Shaping a minibinder against a Bacteroidota peroxiredoxin

The site on this thioredoxin-dependent peroxiredoxin from Bacteroidota posed a problem of mixed chemistry. Methionines and aromatic rings lay among arginines and other polar groups, so a partner had to cover greasy surface without stranding charges away from water.

The target sequence was: MTLQEQLKQMRNATMERMPQSIIKVFTDSIDDIRKNKLKENALQVGDYVPNMNLQDNSGDSSLLSDLIEQKFLILNFYRGGWCPYCNMELREYERLREAFNELNADIVGISAEISKLANATTNKNALSFPVLTDVDAQLMKAIGIVFKLDEASKKEFENLGMDFTKIHGNNNFELPVPAVYIINKKMEVVFVHFEEDYMTRIEPTELLHILKNNLQTEKI

The starting minibinder, 91 residues long, was: MLSLEELFYDIGFFYKIEAAFDEFFEILENGGKITEEILEEILEKAVEEFIDFLYKNHKNSKRVKKFKEKLSPEDIQEIKNLLEEFLFSVI

The predicted pose of the binder on its target:
């Protein structure tokens, strides 16, 4: 069963069991992201990602450029270890990590969750690739993939037991739209997948195909 | 060997747990809040329902027999994590 098939099965079960008023709050939030054209303003293929610091699970900082040891670096921007769809995706990337490495691509997970929680996400999903904290979402804001939670969403997250002030260590109430960026050694974007619906992801085996057939011919 | 995650999705288990999950969704339907204590109680019940379903509906499966003989505390925690993912699947 593919990741996309698993995500659809989860979504369909949710639509049958979760109160419709709660589903509407989050589907309206997705519609608002589309209406505000966040995707159109995010960095695109051919743009350069700013070389910002990311924090590891020990709290130590590294420049993003220092993580690019191979031809490509896959930037998996996830919402947090609290997100079911993010965890499922991260586990699929872990399953395929060797296949990506054989295509000269490393993987990093990036979110705004504090380093203690990024470490918990790493351990819970048995991840072997780095999972890094973008403090206050500075990198993700510069890329243009961050939105602010509306008040209805904040209320439903609160009822579900989520406290973003503790998760992020700030009072911003901001989340990334899930996104996959591939950058080269020049920090240039060579691939982007951005989906406003957080219940969907690009299939990681499709990304392997793109790397193999379309990106290996990229001039250094 | 089939992983717990692969088995979870192959059988569509979240369609088969009714009592523990109904408690969770009823709290939300009534405008209630999911506390850490309530969540843990629901997850313990849901794990029991999952294990019971596996043994009743897959009792002749070599996979299920192997899980039954080797169900560790780590396996129970993985089951809890998968069940929790479904409960929070609206977000």
């Amino acid at each position: 069963m593919t990741l996309q098939e698993q995500l659809k099965q989860m979504r369909n079960a949710t639509m049958e069991r979760m109160p419709q008023s709660i589903i509407k709050v989050f589907t309206d939030s997705i519609d608002d992201i589309r209406k505000n054209k966040l995707k159109e303003n995010a960095l695109q293929v051919g743009d350069y990602v700013p070389n910002m610091n990311l924090q590891d699970n020990s709290g130590d900082s590294s420049l993003l450029s220092d993580l690019i040891e191979q031809k490509f670096l896959i930037l998996n921007f996830y919402r947090g270890g609290w997100c079911p769809y993010c965890n499922m995706e991260l586990r699929e990337y872990e399953r395929l990590r060797e296949a990506f490495n054989e295509l000269n691509a490393d993987i990093v997970g990036i979110s705004a969750e504090i380093s203690k929680l990024a470490n918990a996400t790493t351990n819970k999903n048995a991840l072997s690739f780095p999972v890094l904290t973008d403090v206050d979402a500075q990198l993700m804001k510069a890329i243009g993939i961050v939105f602010k939670l509306d008040e209805a969403s904040k209320k439903e997250f609160e009822n579900l037991g989520m406290d973003f002030t503790k998760i992020h260590g700030n009072n911003n109430f901001e989340l990334p739209v899930p996104a996959v960026y591939i950058i080269n050694k020049k920090m240039e974007v060579v691939f982007v997948h951005f989906e406003e619906d957080y219940m969907t992801r690009i299939e990681p085996t499709e990304l392997l195909h793109i790397l193999k057939n379309n990106l290996q011919t990229e001039k250094i | 060997m089939l992983s717990l995650e692969e088995l979870f999705y192959d059988i569509g288990f979240f369609y088969k747990i009714e009592a523990a999950f109904d408690e969770f969704f009823e709290i939300l339907e009534n405008g209630g809040k999911i506390t850490e204590e309530i969540l843990e109680e629901i997850l313990e019940k849901a794990v029991e329902e999952f294990i019971d379903f596996l043994y009743k509906n897959h009792k002749n499966s070599k996979r299920v027999k192997k899980f039954k003989e080797k169900l560790s505390p780590e396996d129970i925690q993985e089951i809890k994590n998968l069940l929790e993912e479904f409960l929070f699947s609206v977000i």

All structures and outcomes were computed rather than measured, so every binding effect here is a prediction. Each candidate was made from, and compared with, the best design so far, the incumbent. Substitutions were always in the binder.

1. The first candidate changed lysine 33 to leucine, in a loop where the lysine lay against target Glu158 and Asn159. The model suggested that this greatly hindered recognition. No reliable docking emerged, so any reason was an inference, but a positive side chain may have suited that acidic, polar edge better than a hydrocarbon.

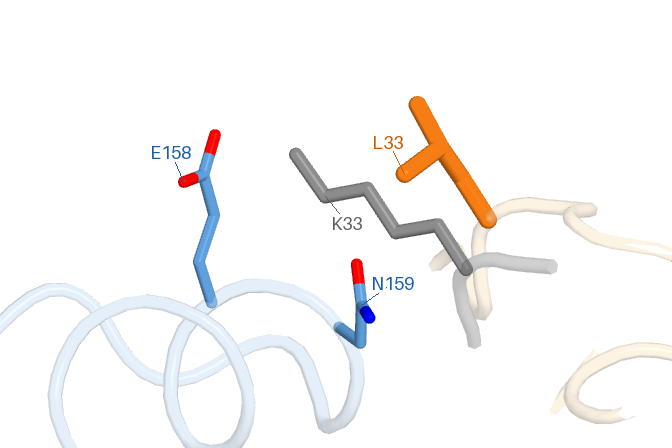
Lysine 33 (gray) to leucine (orange), laid onto the earlier pose beside target Glu158 and Asn159 (blue). Only one of the repeated predictions is pictured each time, with dashes for its possible hydrogen bonds; some don't hold up in repeat predictions, and the text doesn't count them.

2. Next came tyrosine 9 to phenylalanine, phenylalanine 25 to tyrosine and glutamate 85 to aspartate. On the target, the first had touched Gln6, Gln9, Met10 and Met88, the second Arg17 and Met18, and the third Pro84 and Arg91. The target was predicted to find this a tighter partner, and all three were carried forward in a new incumbent. Binder Asp85 kept the salt bridge to target Arg91 and added a hydrogen bond to target Asn87. The shorter acid may have fitted better, though its contribution was not isolated.

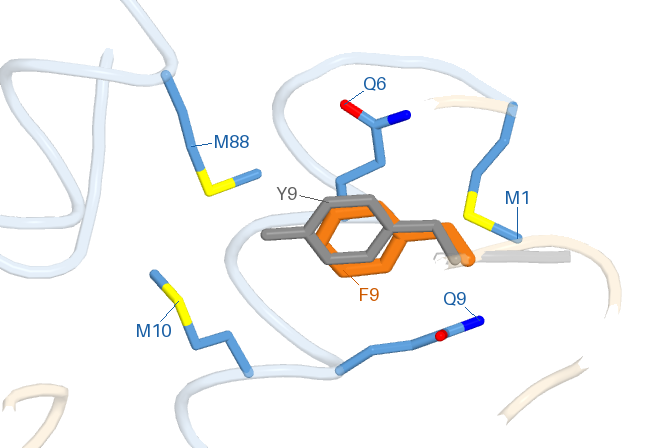
Tyrosine 9 to phenylalanine, with target Met1, Gln6, Gln9, Met10 and Met88.

3. This candidate combined phenylalanine 24 to asparagine, phenylalanine 86 to asparagine and isoleucine 91 to methionine. The first had grazed target Met18 and Leu160, the second had covered Met10 and Ala13, and the isoleucine had nestled among target Phe26, Trp82, Phe157, Leu160 and Met162. The variant showed far poorer predicted binding and could not be placed with confidence. Lost hydrophobic fit was a plausible cause.

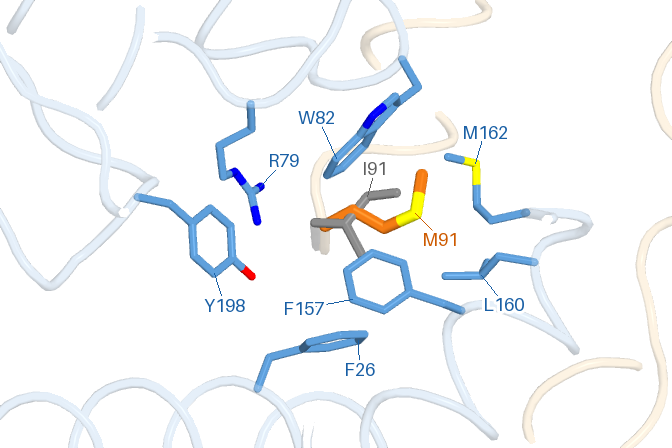
Isoleucine 91 to methionine, with target Phe26, Arg79, Trp82, Phe157, Leu160, Met162 and Tyr198.

4. Phenylalanine 86 to valine, alone, shrank the side chain resting on target Met10 and Ala13. In the model, it seemed binding-neutral and was not kept. Valine only brushed Met10, and target Thr14 traded its hydrogen bond from binder Ser89 to the backbone of binder Val90. The ring appeared dispensable.

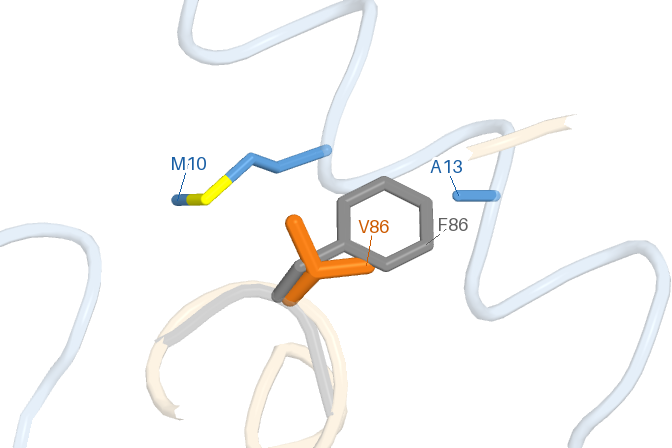
Phenylalanine 86 to valine, with target Met10 and Ala13.

5. Phenylalanine 21 to tyrosine added a hydroxyl to a second-helix ring that just reached target Arg17. This made for an essentially unchanged binder in the prediction, and the incumbent stayed. Tyrosine's contact was equally faint, suggesting that the hydroxyl found little to do.

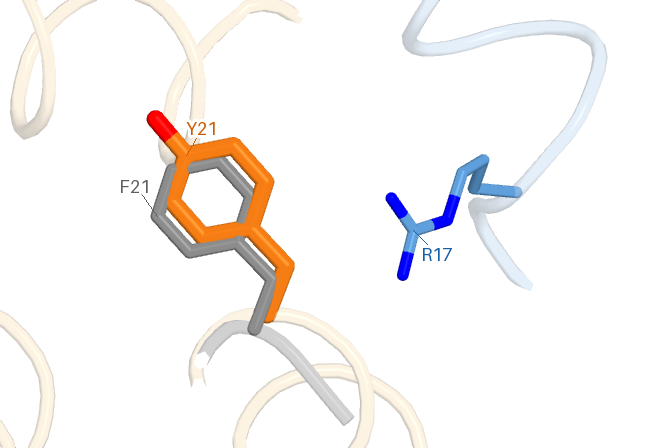
Phenylalanine 21 to tyrosine, with target Arg17.

6. Glycine 12 to phenylalanine altered a first-helix position with no lasting target contact. The model suggested enhanced recognition, and this became the incumbent. The new ring made no lasting contact either, but its neighborhood shifted: binder Phe9 moved from target Gln6 and Met88 to Met10, binder Phe13 reached target Gln9, and binder Glu18 formed a salt bridge with target Arg17. The benefit was presumably indirect, perhaps because replacing flexible glycine steadied the helix.

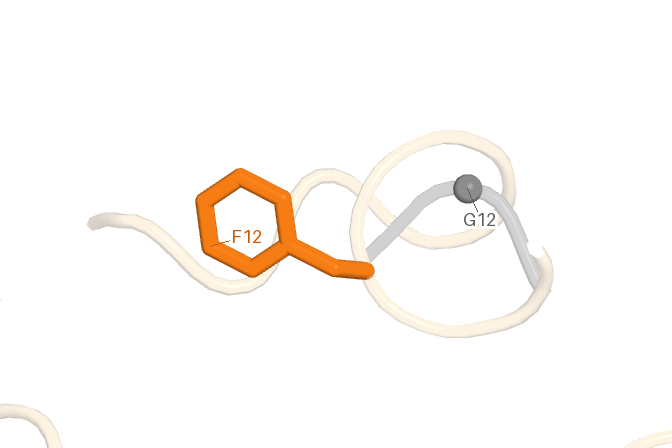
Glycine 12 to phenylalanine, with the old binder laid onto the new pose and no target residue near enough to draw.

7. Glutamate 18 to leucine came with alanine 19 to lysine and serine 89 to alanine. The glutamate had paired with target Arg17, the alanine had no regular partner, and the serine had hydrogen-bonded to target Thr14. The target was expected to find this a looser partner. Binder Leu18 held Arg17 only through a backbone hydrogen bond, Lys19 stayed unengaged, and Ala89 merely rested against Thr14. Either lost polar interaction could have mattered.

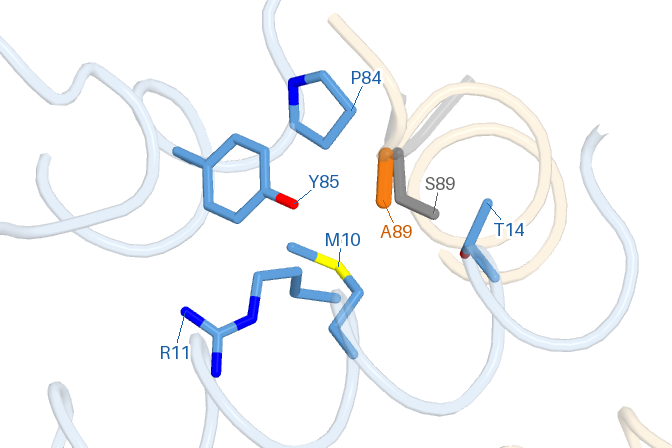
Serine 89 to alanine, with target Met10, Arg11, Thr14, Pro84 and Tyr85.

8. Then came aspartate 85 to valine, leucine 87 to valine and serine 89 to aspartate. On the target, the aspartate had bonded to Asn87 and Arg91, the leucine had skimmed Met18, and the serine had engaged Met10, Thr14 and Tyr85. Computed binding was much poorer, with no dependable arrangement of the complex. Removing a paired charge and putting another into close quarters could both have been costly.

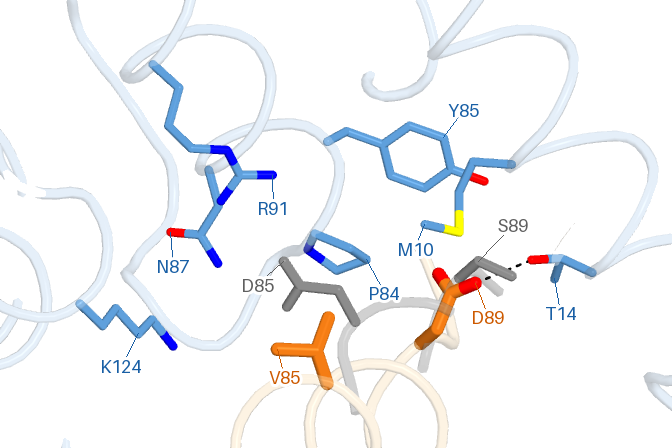
Serine 89 to aspartate and aspartate 85 to valine, with target Met10, Thr14, Pro84, Tyr85, Asn87, Arg91 and Lys124.

9. This candidate joined glutamate 18 to glutamine, leucine 28 to methionine and asparagine 81 to isoleucine. Their target partners had been, respectively, Arg17, a patch of Met18, Pro19, Ile22 and Leu160, and Lys124. The set seemed to hurt predicted binding. Binder Met28 and Ile81 kept the same neighbors, while Gln18 offered Arg17 a hydrogen bond in place of a salt bridge, making the missing charge a reasonable suspect.

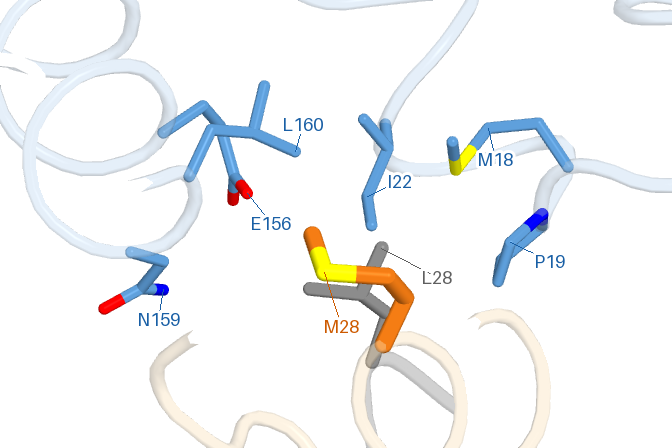
Leucine 28 to methionine, with target Met18, Pro19, Ile22, Glu156, Asn159 and Leu160.

10. Glutamate 18 to glutamine returned with lysine 33 to leucine and serine 89 to aspartate, replacing partners of target Arg17, Glu158 and Thr14, respectively. Together they made for a far worse binder in the model, which settled on no trustworthy placement. The lysine substitution had done similar damage alone in the starting design, so little could be learned about its companions.

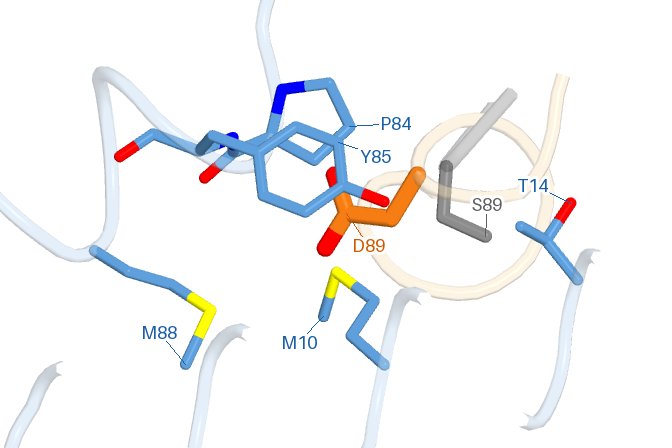
Serine 89 to aspartate, laid onto the earlier pose with target Met10, Thr14, Pro84, Tyr85 and Met88.

11. Next were phenylalanine 13 to aspartate, isoleucine 34 to leucine and aspartate 85 to glutamate. On the target, the ring had covered Gln9 and Ala13, the isoleucine had met Asn159 and Leu160, and the acid had held Asn87 and Arg91. The model suggested that the combination hindered recognition. Binder Leu34 and Glu85 preserved those interactions, but Asp13 lost touch with the target and binder Glu18 lost its salt bridge. Removing the ring was a likely, unproven contributor.

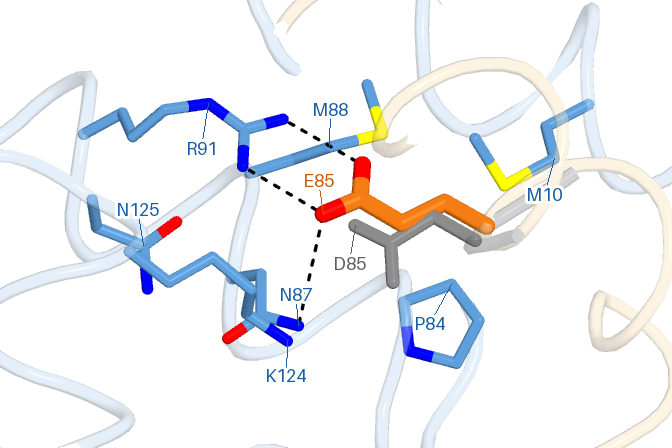
Aspartate 85 to glutamate, with target residues including Pro84, Asn87 and Arg91.

12. Glutamate 18 to leucine, asparagine 81 to phenylalanine and serine 89 to alanine replaced partners of target Arg17, Lys124 and Thr14. The target was predicted to hold this candidate more loosely. Binder Phe81 still lay against Lys124, but Leu18 scarcely reached Arg17, the serine's hydrogen bond to Thr14 was gone, and binder Asp85 lost its salt bridge to target Arg91. New packing along the binder's first helix apparently did not compensate.

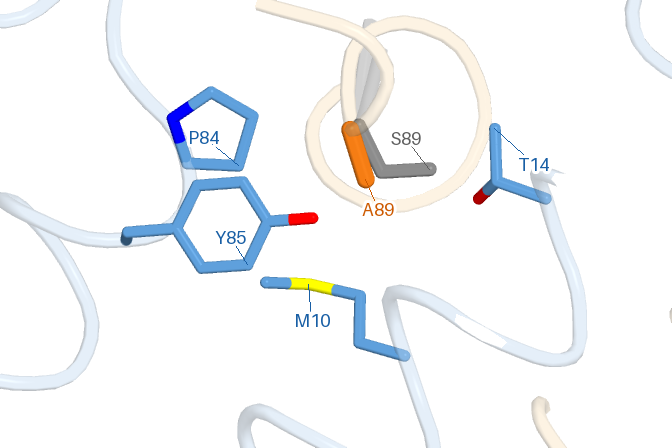
Serine 89 to alanine, with target Met10, Thr14, Pro84 and Tyr85.

13. Serine 89 to alanine then appeared alone, removing the hydroxyl that bonded to target Thr14 from the binder's terminal loop. The variant showed poorer predicted binding. Alanine packed against target Met10, Thr14 and Tyr85 and kept the backbone hydrogen bond to Tyr85, while binder Phe9 left Met10. The hydroxyl therefore seemed useful, although candidate 4 had exchanged its bond for another without evident cost.

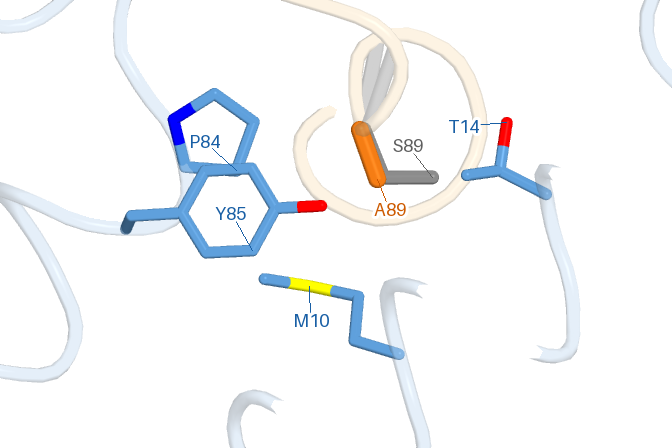
Serine 89 to alanine, beside target Met10, Thr14, Pro84 and Tyr85.

14. This candidate carried phenylalanine 21 to methionine, leucine 28 to glutamate and valine 90 to alanine. The ring had grazed target Arg17, the leucine had covered the patch around target Ile22, and the valine had contacted target Met18, Ile23 and Phe26. Modeled binding seemed to suffer badly. Binder Met21 leaned on Arg17, but Glu28 left the greasy patch and sat near target Glu156, while binder Ala90 no longer reached Ile23 or Phe26. Charge repulsion and lost packing probably both contributed.

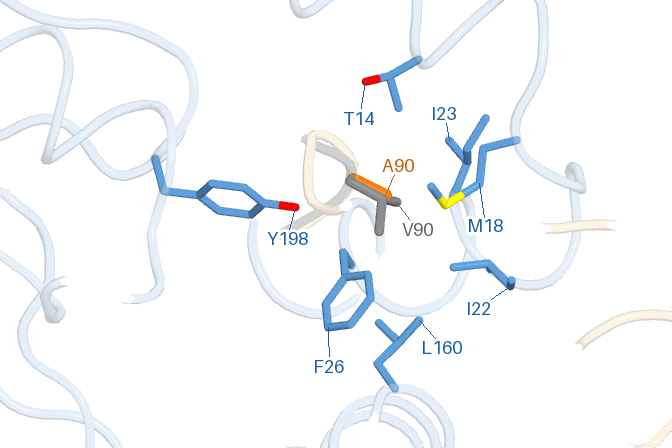
Valine 90 to alanine, with target Thr14, Met18, Ile22, Ile23, Phe26, Leu160 and Tyr198.

15. Tyrosine 25 to alanine and phenylalanine 88 to histidine accompanied serine 89 to alanine. The tyrosine had lain across target Arg17 and Met18, the phenylalanine against Leu160, and the serine beside Thr14. These made for a much worse predicted binder. Binder Ala25 retained only Met18, His88 shifted to target Met162, and binder Ala89 again lacked the bond to Thr14. The drop exceeded that for the serine substitution alone, suggesting that at least one original ring mattered.

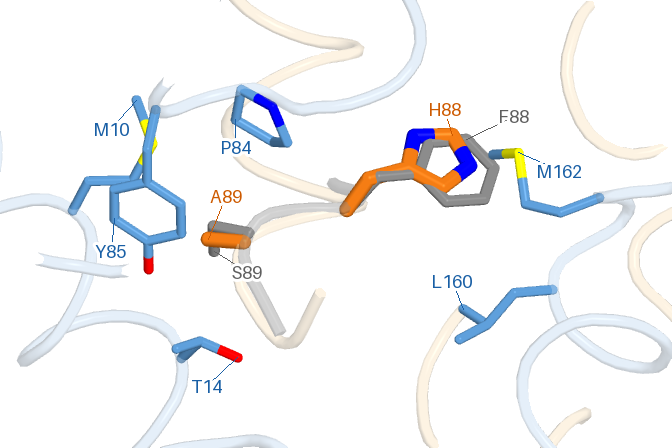
Serine 89 to alanine and phenylalanine 88 to histidine, with target Met10, Thr14, Pro84, Tyr85, Leu160 and Met162.

16. Then came glutamate 18 to tryptophan, aspartate 22 to glutamine and phenylalanine 86 to isoleucine. Both acids had formed salt bridges with target Arg17, and the ring had touched target Ala13. The model pointed to weaker recognition. Binder Trp18 only brushed Arg17, Gln22 disengaged, and Ile86 met target Met10. Since valine had been tolerated at binder position 86, the missing acids were the likelier cause.

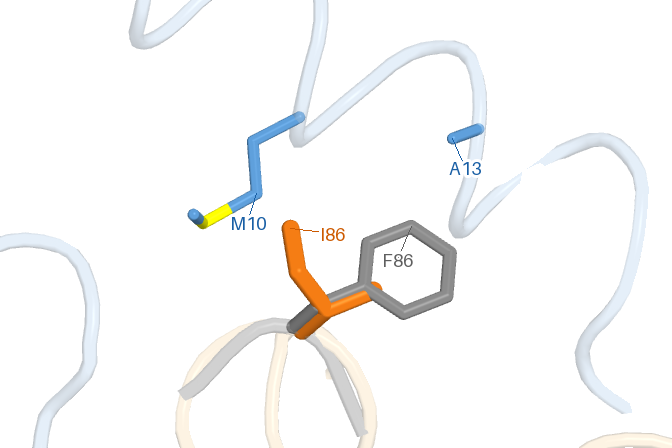
Phenylalanine 86 to isoleucine, with target Met10 and Ala13.

17. Glutamate 18 to leucine, by itself, replaced one of the acids paired with target Arg17. The target was expected to find the result a looser partner. Leucine made no sustained contact, and the first helix's contacts rearranged, with binder Glu5 losing its salt bridge to target Arg91. This isolated the glutamate's value, which probably lay in its charge.

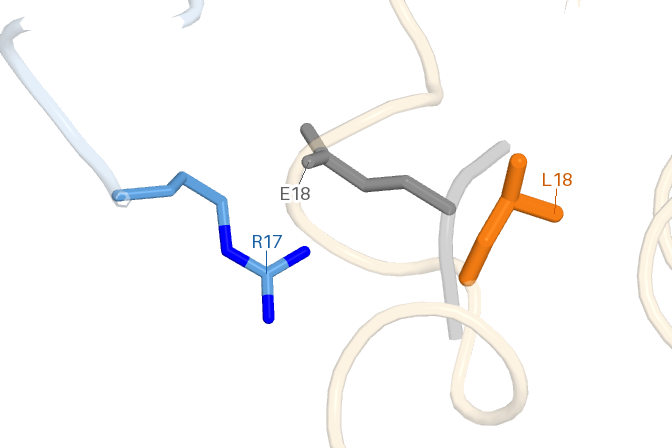
Glutamate 18 to leucine, with target Arg17.

18. This candidate combined tyrosine 25 to histidine, aspartate 85 to serine and phenylalanine 88 to lysine. On the target, the first had touched Arg17 and Met18, the second Pro84, Asn87 and Arg91, and the third Leu160. The variant showed far poorer computed binding. Binder His25 stayed engaged, even bonding to the backbone of Arg17, but binder Ser85 and Lys88 made only glancing contacts, and the salt bridges to Arg17 vanished. The damage plausibly came from losing charge pairing and hydrophobic cover together.

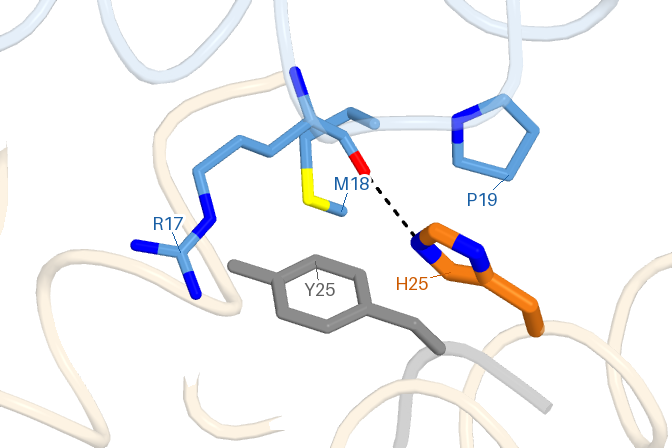
Tyrosine 25 to histidine, with target Arg17, Met18 and Pro19.

The best design was candidate 6, carrying tyrosine 9 to phenylalanine, glycine 12 to phenylalanine, phenylalanine 25 to tyrosine and glutamate 85 to aspartate. Its predicted binding was far better than the starting design's, and its interface was modeled with confidence.

Its sequence was: MLSLEELFFDIFFFYKIEAAFDEFYEILENGGKITEEILEEILEKAVEEFIDFLYKNHKNSKRVKKFKEKLSPEDIQEIKNLLEDFLFSVI

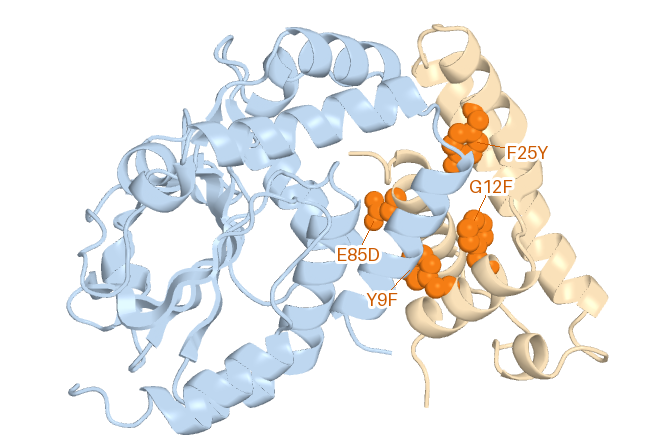
The final complex, with the target pale blue, the binder pale orange and the substituted side chains as orange spheres.

The predictions favored a hydrophobic center with matched polar partners around it. Binder Leu28, Phe88, Val90 and Ile91 covered the target's greasy surface around Met18, Phe26 and Leu160, while binder Tyr25 lay across target Arg17 and Met18. On the binder's first helix, Phe9 and Phe13 supplied aromatic packing, and Phe12 seemed to help indirectly. Acids at binder positions 18 and 22 met target Arg17, and those at 5 and 85 met target Arg91.

Single substitutions gave the clearest support to binder Phe12, Glu18, Lys33 and the small hydroxyl of Ser89, and showed some latitude at positions 21 and 86. The other preferences rested on combined substitutions or contacts alone. The predictions argued against shrinking or charging the hydrophobic center, and against trading the binder's partners for target Arg17, Thr14 and Glu158 for plain hydrocarbon.